The target is a globin from an unclassified Phenylobacterium, bound here by a designed 92-residue minibinder.

Target sequence: MSDLVAQSLEAVAEKVGDPGSRIYARLFAAFPDMEPLFWRDASGSIRGEMLAVAFQCLLDLDGAYAENFIRAERLNHDGFGVDPVAFQSFFPIVMETCREILADDWTGEMQTAWDQRLRRIAALTLGGA

Starting binder, the first parent: PSPKVQFIFEMLLSMFIAHYAIYKKNFEKVIDKYMKENGIEDVDEGEREEVKREYLRKQQYNILDEVFDLTEDEKKELRKLLDENIDKILEQ

Folding the sequences together gives this model.
């Protein structure tokens, strides 16, 4: 069976190319204190790298050490004093941005697949209360 | 180093470089708090950089211990590789 999360991301890429600017605009609207953190990222390469890692997480949870690296990402954010809610909100914000872009092409089946994927990621990042 | 160790090292180093670059200002606040909590005061710029190295090293070692299933030899090898590259992170 085709991966509906992957299909969604392919459809987004076909429709708008790189959705990165829209994703970060939504992130900064929800978490305005995060925007100044990217003061050195004039080229956008750090934001692009962050987004590429997020897409890898969404697309390849069965990959070698993928779950370990998601846990490492969460712990490193904690060590830098980043609010866990902001870190955890990044993936729903990606979904919401993709849903907005696809509009009438977004299906209930896509929503279900994304909800399931986001629950798997959340379980990896919420361990250790 | 083994393929397992090399793969983990490369992924972790890339992650640490990116996170430091993004969160550098927030990290300065973390270091201020850490220094206050540990009674570290009246340090020059070089001494502050050494505090940052020690904080990052402890953070990285904790991640290895908590997140990966590693033998003692693998931990030792990864710690060495990460220690050798810690200034690459701080240069961001």
């Amino acid at each position: 069976m085709s991966d509906l999360v992957a299909q969604s991301l392919e459809a987004v890429a076909e429709k708008v190319g790189d959705p990165g600017s829209r994703i970060y605009a939504r992130l900064f609207a929800a978490f305005p204190d995060m925007e100044p953190l990217f003061w050195r990222d004039a080229s956008g390469s750090i934001r692009g790298e962050m987004l590429a890692v997020a897409f890898q997480c969404l697309l390849d949870l069965d990959g070698a050490y993928a779950e370990n690296f998601i846990r490492a990402e969460r712990l490193n954010h904690d060590g830098f004093g980043v609010d866990p809610v902001a870190f955890q909100s990044f993936f729903p914000i990606v979904m919401e941005t993709c849903r907005e872009i696809l509009a009438d092409d977004w299906t209930g089946e896509m929503q279900t697949a994304w909800d399931q994927r986001l629950r798997r990621i959340a379980a990896l990042t919420l361990g250790g209360a | 180093p083994s393929p397992k160790v090399q793969f983990i090292f490369e992924m972790l180093l890339s992650m640490f470089i990116a996170h430091y670059a993004i969160y550098k200002k927030n990290f300065e606040k973390v270091i201020d708090k850490y220094m206050k909590e540990n009674g570290i005061e009246d340090v020059d710029e070089g001494e502050r950089e050494e505090v940052k190295r020690e904080y990052l090293r402890k953070q990285q070692y904790n991640i290895l211990d908590e997140v990966f299933d590693l033998t003692e030899d693998e931990k030792k090898e990864l710690r060495k590789l990460l220690d050798e590259n810690i200034d690459k992170i701080l240069e961001q």

All structures and rankings below are computer predictions, with no laboratory measurement of binding behind any of them.

In helix 1 of the binder, the first design carries two mutations, I to V at position 8 and M to G at position 15. How does it compare with the starting binder?

Result: With I8V and M15G together, predicted affinity is lower, and the parent stays. In the parent, I8 lies against the target's Y65, and M15 covers A72, E73 and N76. V8 loses its steady contact, and G15 keeps only a marginal touch on N76. The likely reason is lost side-chain bulk, since glycine has none to offer, but the pair leaves each mutation's share unknown.

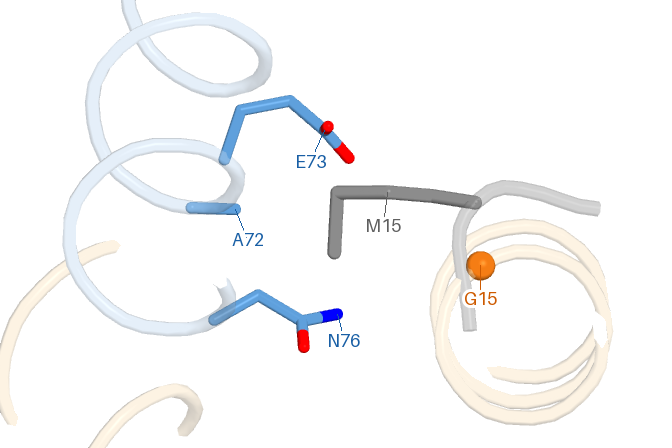
The M15G mutation, with the old side chain in gray, the new one in orange and target residues A72, E73 and N76 in blue. Each close-up shows one of several predicted models, with close polar atoms joined by dashes; only those that persist from model to model count as bonds in the text.

The next design changes K to R at position 4, in helix 1, and E to L at position 66, in helix 2. What happens to the ranking?

Result: K4R with E66L is inferior by the score, so the parent is kept. Binder residue K4 rests on the target's Y65; R4 does too and adds a hydrogen bond to it. L66 gains contact with L75, which E66 only grazes. Elsewhere, N26 loses its hydrogen bond to the backbone of F80, and V67 loses a backbone hydrogen bond to N68. Those losses may outweigh the local gains, though the contacts don't prove it.

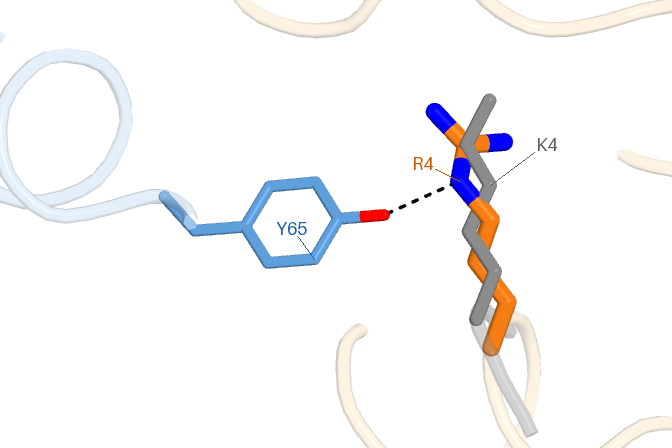
The K4R mutation beside target residue Y65.

Now N becomes P at position 26, in helix 1, and K becomes E at position 36, further along the same helix. Does this design rank above or below the parent?

Result: Predicted affinity rises with N26P and K36E, and this design becomes the new parent. The side chain of N26 hydrogen-bonds to the backbone of the target's F80 and G81; P26 gives that up and touches L37 instead. Position 36 has no steady target contact before or after. Nonpolar proline may suit the greasy L37 better than asparagine does, but the two mutations were not separated.

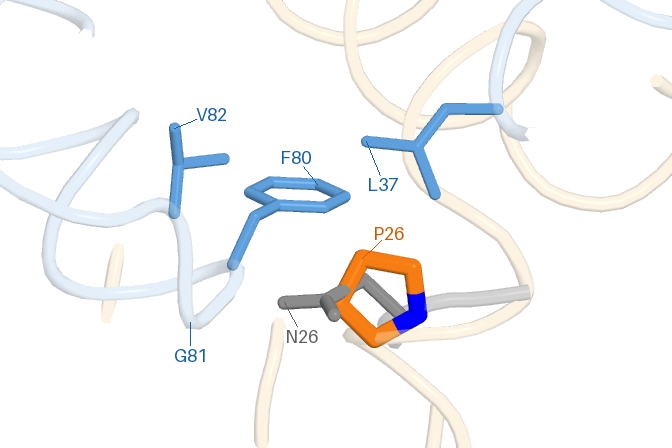
The N26P mutation, drawn with target residues L37, F80, G81 and V82.

From this parent, helix 1 takes L to Y at position 12 and Y to I at position 23. Where does the design land?

Result: L12Y plus Y23I is far inferior by the score, and the parent remains. Y12 adds contacts with the target's F69 and A72 and a hydrogen bond to N76, where L12 has only a slight touch on A72. Y23, however, had touched L37, H77, F80 and V82 and hydrogen-bonded to H77; I23 keeps only F80 and V82. Isoleucine has neither ring nor hydroxyl, a plausible cause, though Y12 may share the blame.

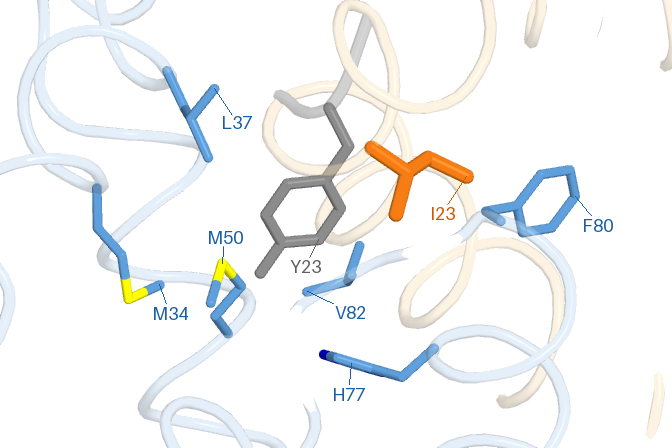
The Y23I mutation, with target residues M34, L37, M50, H77, F80 and V82.

Position 16, also in helix 1, changes from F to M. What does this single mutation do?

Result: F16M leaves predicted affinity essentially unchanged, and the parent stays. F16 touches the target's N76 and F80, while M16 holds on to N76 and loses F80. Methionine is also large and nonpolar, which may be enough here.

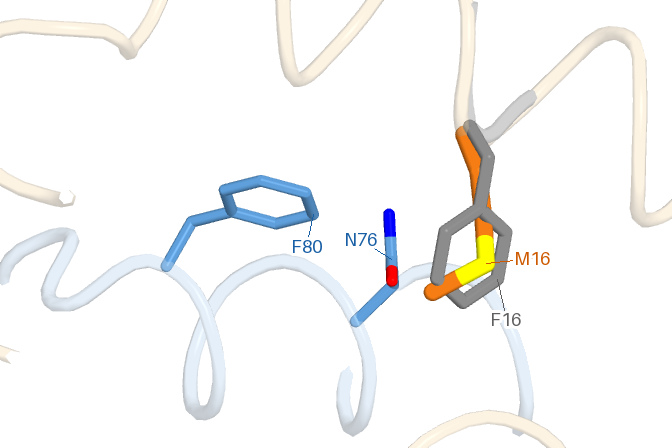
The F16M mutation, with target residues N76 and F80.

The following design pairs K to M at position 4, in helix 1, with L to F at position 56, in helix 2. Which way does the ranking move?

Result: K4M and L56F bring predicted affinity down, so neither is carried forward. M4 sits firmly against the target's Y65, which K4 only brushes in this parent, and F56 keeps the contact with F80 that L56 had. Away from the mutations, Q59 loses its side-chain hydrogen bond to the backbone of L75, and F16 loses F80. The larger ring at 56 may disturb its surroundings, but the pair doesn't show which mutation is responsible.

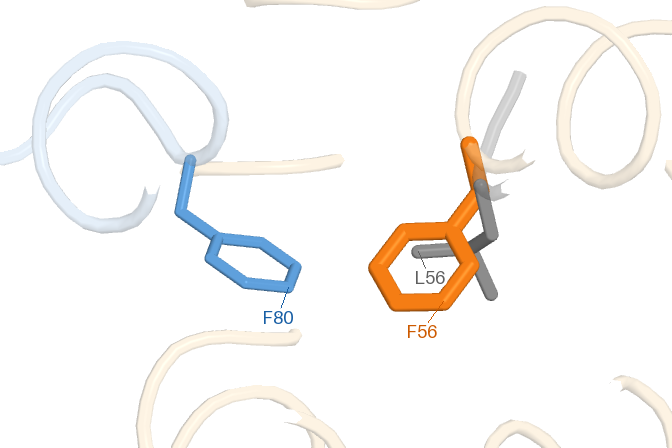
The L56F mutation against target residue F80.

Next, position 4 alone changes from K to E, swapping a positive charge for a negative one. How does the score respond?

Result: K4E gives about the same predicted affinity, and the parent is retained. Both side chains make only marginal contact with the target's Y65. With so little contact to alter, the charge probably matters little here. Small shifts nearby go both ways: F7 and L12 reach F69, while F16 loses F80.

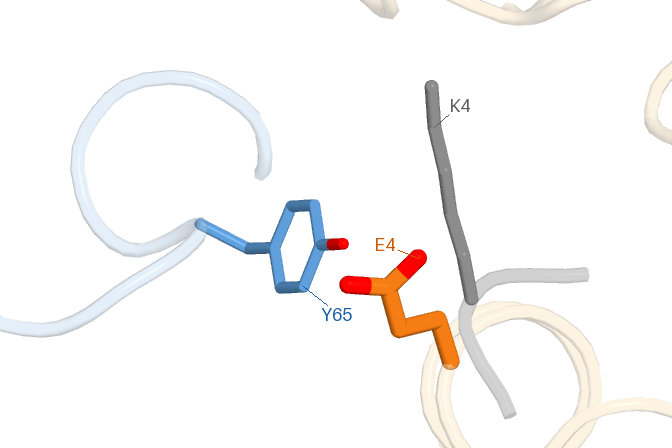
The K4E mutation near target residue Y65.

At position 23, Y is replaced by L, with nothing else changed. What is the outcome?

Result: Predicted affinity is far lower with Y23L, and the parent holds. L23 still touches the target's L37, F80 and V82, but it loses both the contact and the hydrogen bond that Y23 makes with H77. H19 picks up a hydrogen bond to H77, without rescuing the ranking. Leucine keeps the greasy character but not the aromatic ring or the hydroxyl, which points to those features as what counts.

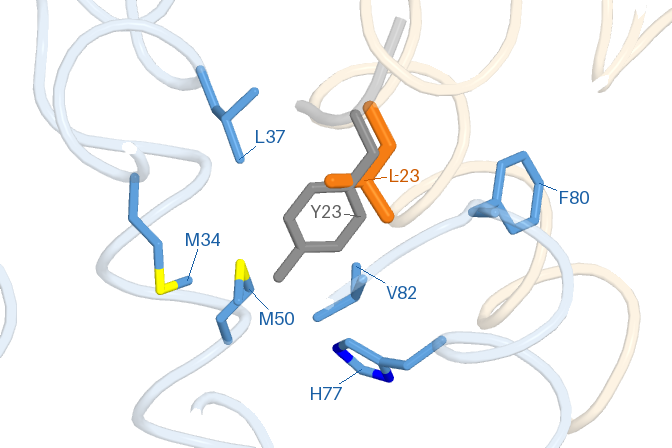
The Y23L mutation, with target residues M34, L37, M50, H77, F80 and V82.

The same position is now changed from Y to F, which removes the hydroxyl and keeps the ring. Does the design differ from the parent?

Result: Y23F is inferior by the score, though not by the large margin seen with leucine. F23 keeps every neighbor of Y23 on the target, namely L37, H77, F80 and V82, and loses only the hydrogen bond to H77. The hydroxyl therefore seems worth having, and the ring seems to supply part of the value too. The parent stays.

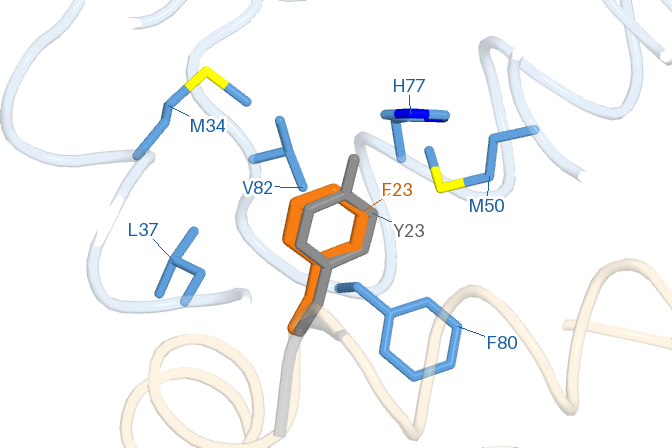
The Y23F mutation, with target residues M34, L37, M50, H77, F80 and V82.

Position 25, next to P26 in helix 1, changes from K to P. What follows?

Result: K25P is superior by the score and becomes the new parent, now holding P25, P26 and E36. K25 has no steady contact with the target, whereas P25 rests on L37. F27 also gains a backbone-to-backbone hydrogen bond with F80. Trading a charged side chain for a nonpolar one beside a leucine is a reasonable explanation.

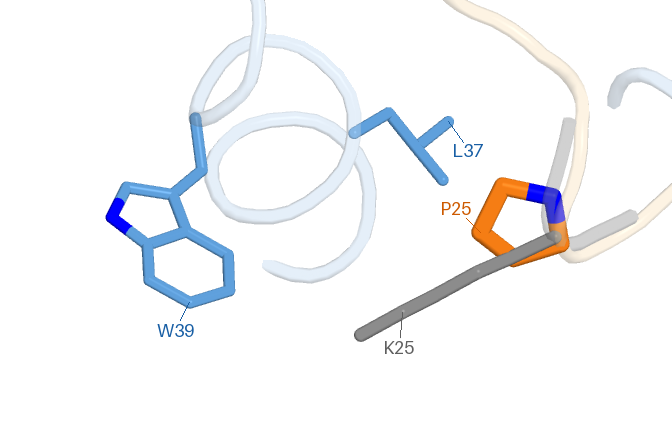
The K25P mutation, with target residues L37 and W39.

In this parent, H changes to N at position 19 of helix 1. Is the smaller polar side chain better, worse or equal?

Result: Predicted affinity is higher with H19N, which joins the parent. H19 hydrogen-bonds to the target's E73 and N76 and lies against N76, H77 and F80. N19 retains both hydrogen bonds and the F80 contact while giving up the rest. Asparagine is compact yet still polar, so it can keep the bonds with less bulk. Nearby, I22 regains M50 and Q59 adds a side-chain hydrogen bond to the backbone of N76, while V67 loses its backbone bond to N68.

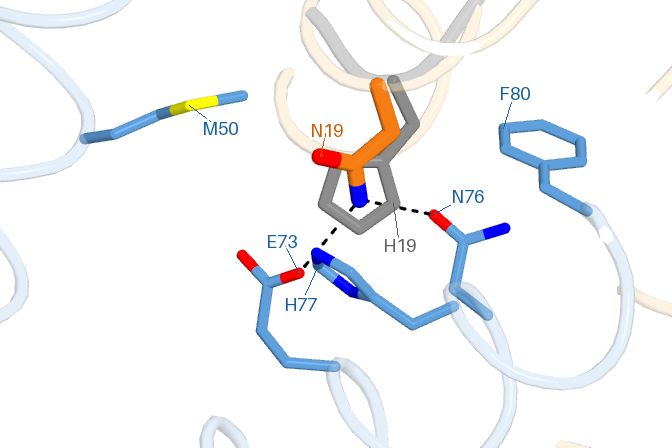
The H19N mutation, with target residues M50, E73, N76, H77 and F80.

Two mutations come together here in helix 1: I to L at position 22, and P back to N at position 26. How does the design fare?

Result: I22L with P26N makes predicted affinity fall, and the parent keeps I22 and P26. L22 stays on the target's L37, F38, I46 and M50 but loses D41. N26 regains a side-chain hydrogen bond to the backbone of G81, yet P25 loses L37 and F27 loses its backbone bond with F80. Leucine's different shape may fit less well than isoleucine's, but the return to asparagine could equally be at fault.

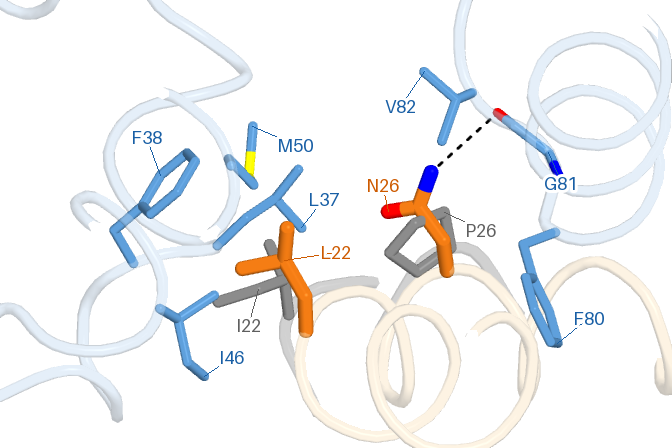
The I22L and P26N mutations, with target residues L37, F38, I46, M50, F80, G81 and V82.

Position 4 changes again, this time from K to L on its own. What does the score say?

Result: K4L is level with the parent, which is kept. L4 settles against the target's Y65, where K4 makes only light contact. The added greasy contact brings no predicted gain, perhaps because this spot contributes little.

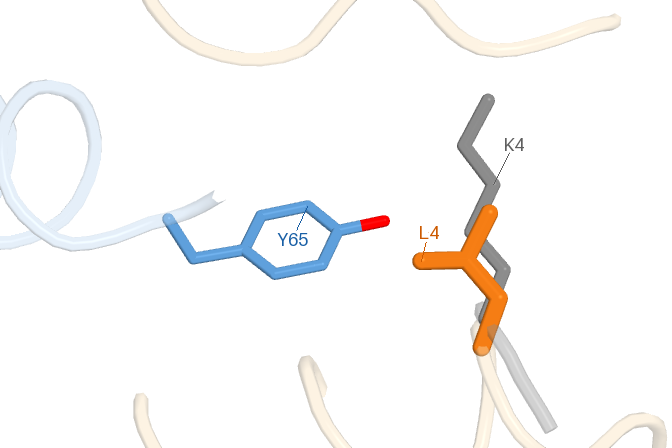
The K4L mutation beside target residue Y65.

At position 20 in helix 1, Y becomes I. What is the effect?

Result: Y20I lowers predicted affinity, leaving the parent in place. Both side chains touch the target's F80, so the contact survives in name. An aromatic ring may simply match phenylalanine better than a branched chain does. In addition, N19 loses its hydrogen bond to N76, and F27 loses its backbone bond with F80.

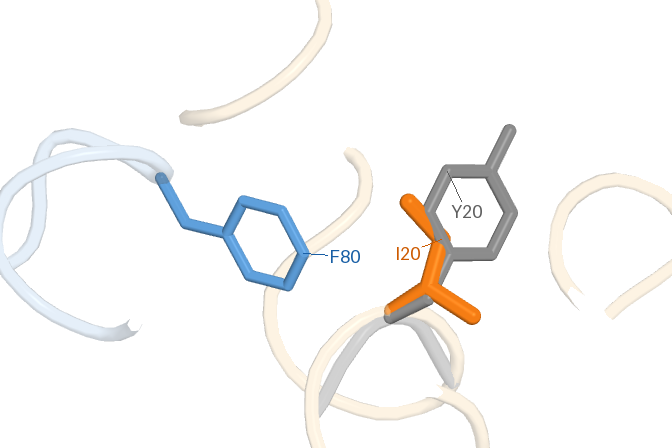
The Y20I mutation against target residue F80.

Position 23 changes from Y to N, a small polar residue. Where does this design rank?

Result: By the score, Y23N is far inferior, and Y23 remains. In this parent Y23 touches the target's M34, L37, H77, F80 and V82 and hydrogen-bonds to H77; N23 reaches only V82. Polarity without size or a ring appears to be a poor substitute.

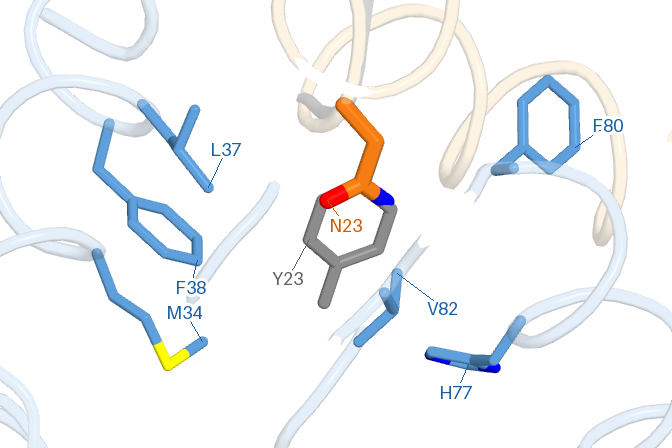
The Y23N mutation, with target residues M34, L37, F38, H77, F80 and V82.

Finally, I at position 22 is replaced by G. How does the ranking change?

Result: Predicted affinity falls a long way with I22G, so I22 stays. I22 fills a site lined by the target's L37, F38, D41, I46 and M50, while G22 leaves only faint contact with L37, I46 and M50. The loss of a bulky nonpolar side chain is the natural explanation.

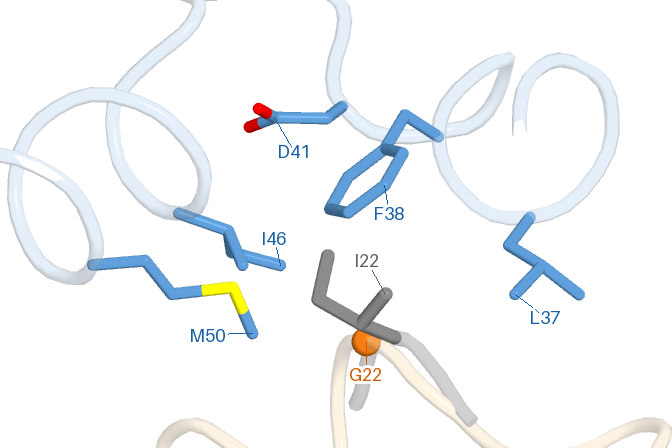
The I22G mutation, with target residues L37, F38, D41, I46 and M50.

The best design overall is the parent that stands at the end, which carries H19N, K25P, N26P and K36E and is far superior to the starting binder by the score: PSPKVQFIFEMLLSMFIANYAIYKPPFEKVIDKYMEENGIEDVDEGEREEVKREYLRKQQYNILDEVFDLTEDEKKELRKLLDENIDKILEQ

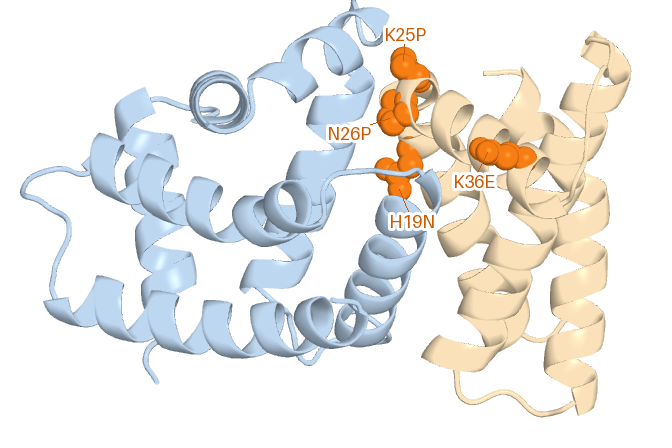
The whole final complex, with the target in pale blue, the binder in pale orange and the side chains that differ from the start as orange spheres.

What do the predictions favor against this target? Above all, a tyrosine at binder position 23, set among the target's M34, L37, H77, F80 and V82. Phenylalanine there costs something, and leucine or asparagine costs far more, so both ring and hydroxyl seem useful. Position 22 calls for a bulky nonpolar side chain facing L37, F38, I46 and M50; glycine is to be avoided, and leucine is doubtful, having been tried only alongside P26N.

Position 20 favors tyrosine over isoleucine against F80. Position 19 favors a compact polar residue, with asparagine keeping the hydrogen bonds to E73 and N76. Near L37, proline is favored at position 25, and probably at 26, though each test at 26 came with a second mutation. Position 16 accepts either phenylalanine or methionine.

At position 15, methionine covers A72, E73 and N76, and losing that bulk looks risky, although glycine was tried only with I8V. Position 4, beside Y65, is a poor place to look for gains: glutamate and leucine each change nothing, and arginine and methionine appeared only in pairs that ranked lower. A new contact is no guarantee of a better design, so it is worth checking what the rest of the interface gives up for it.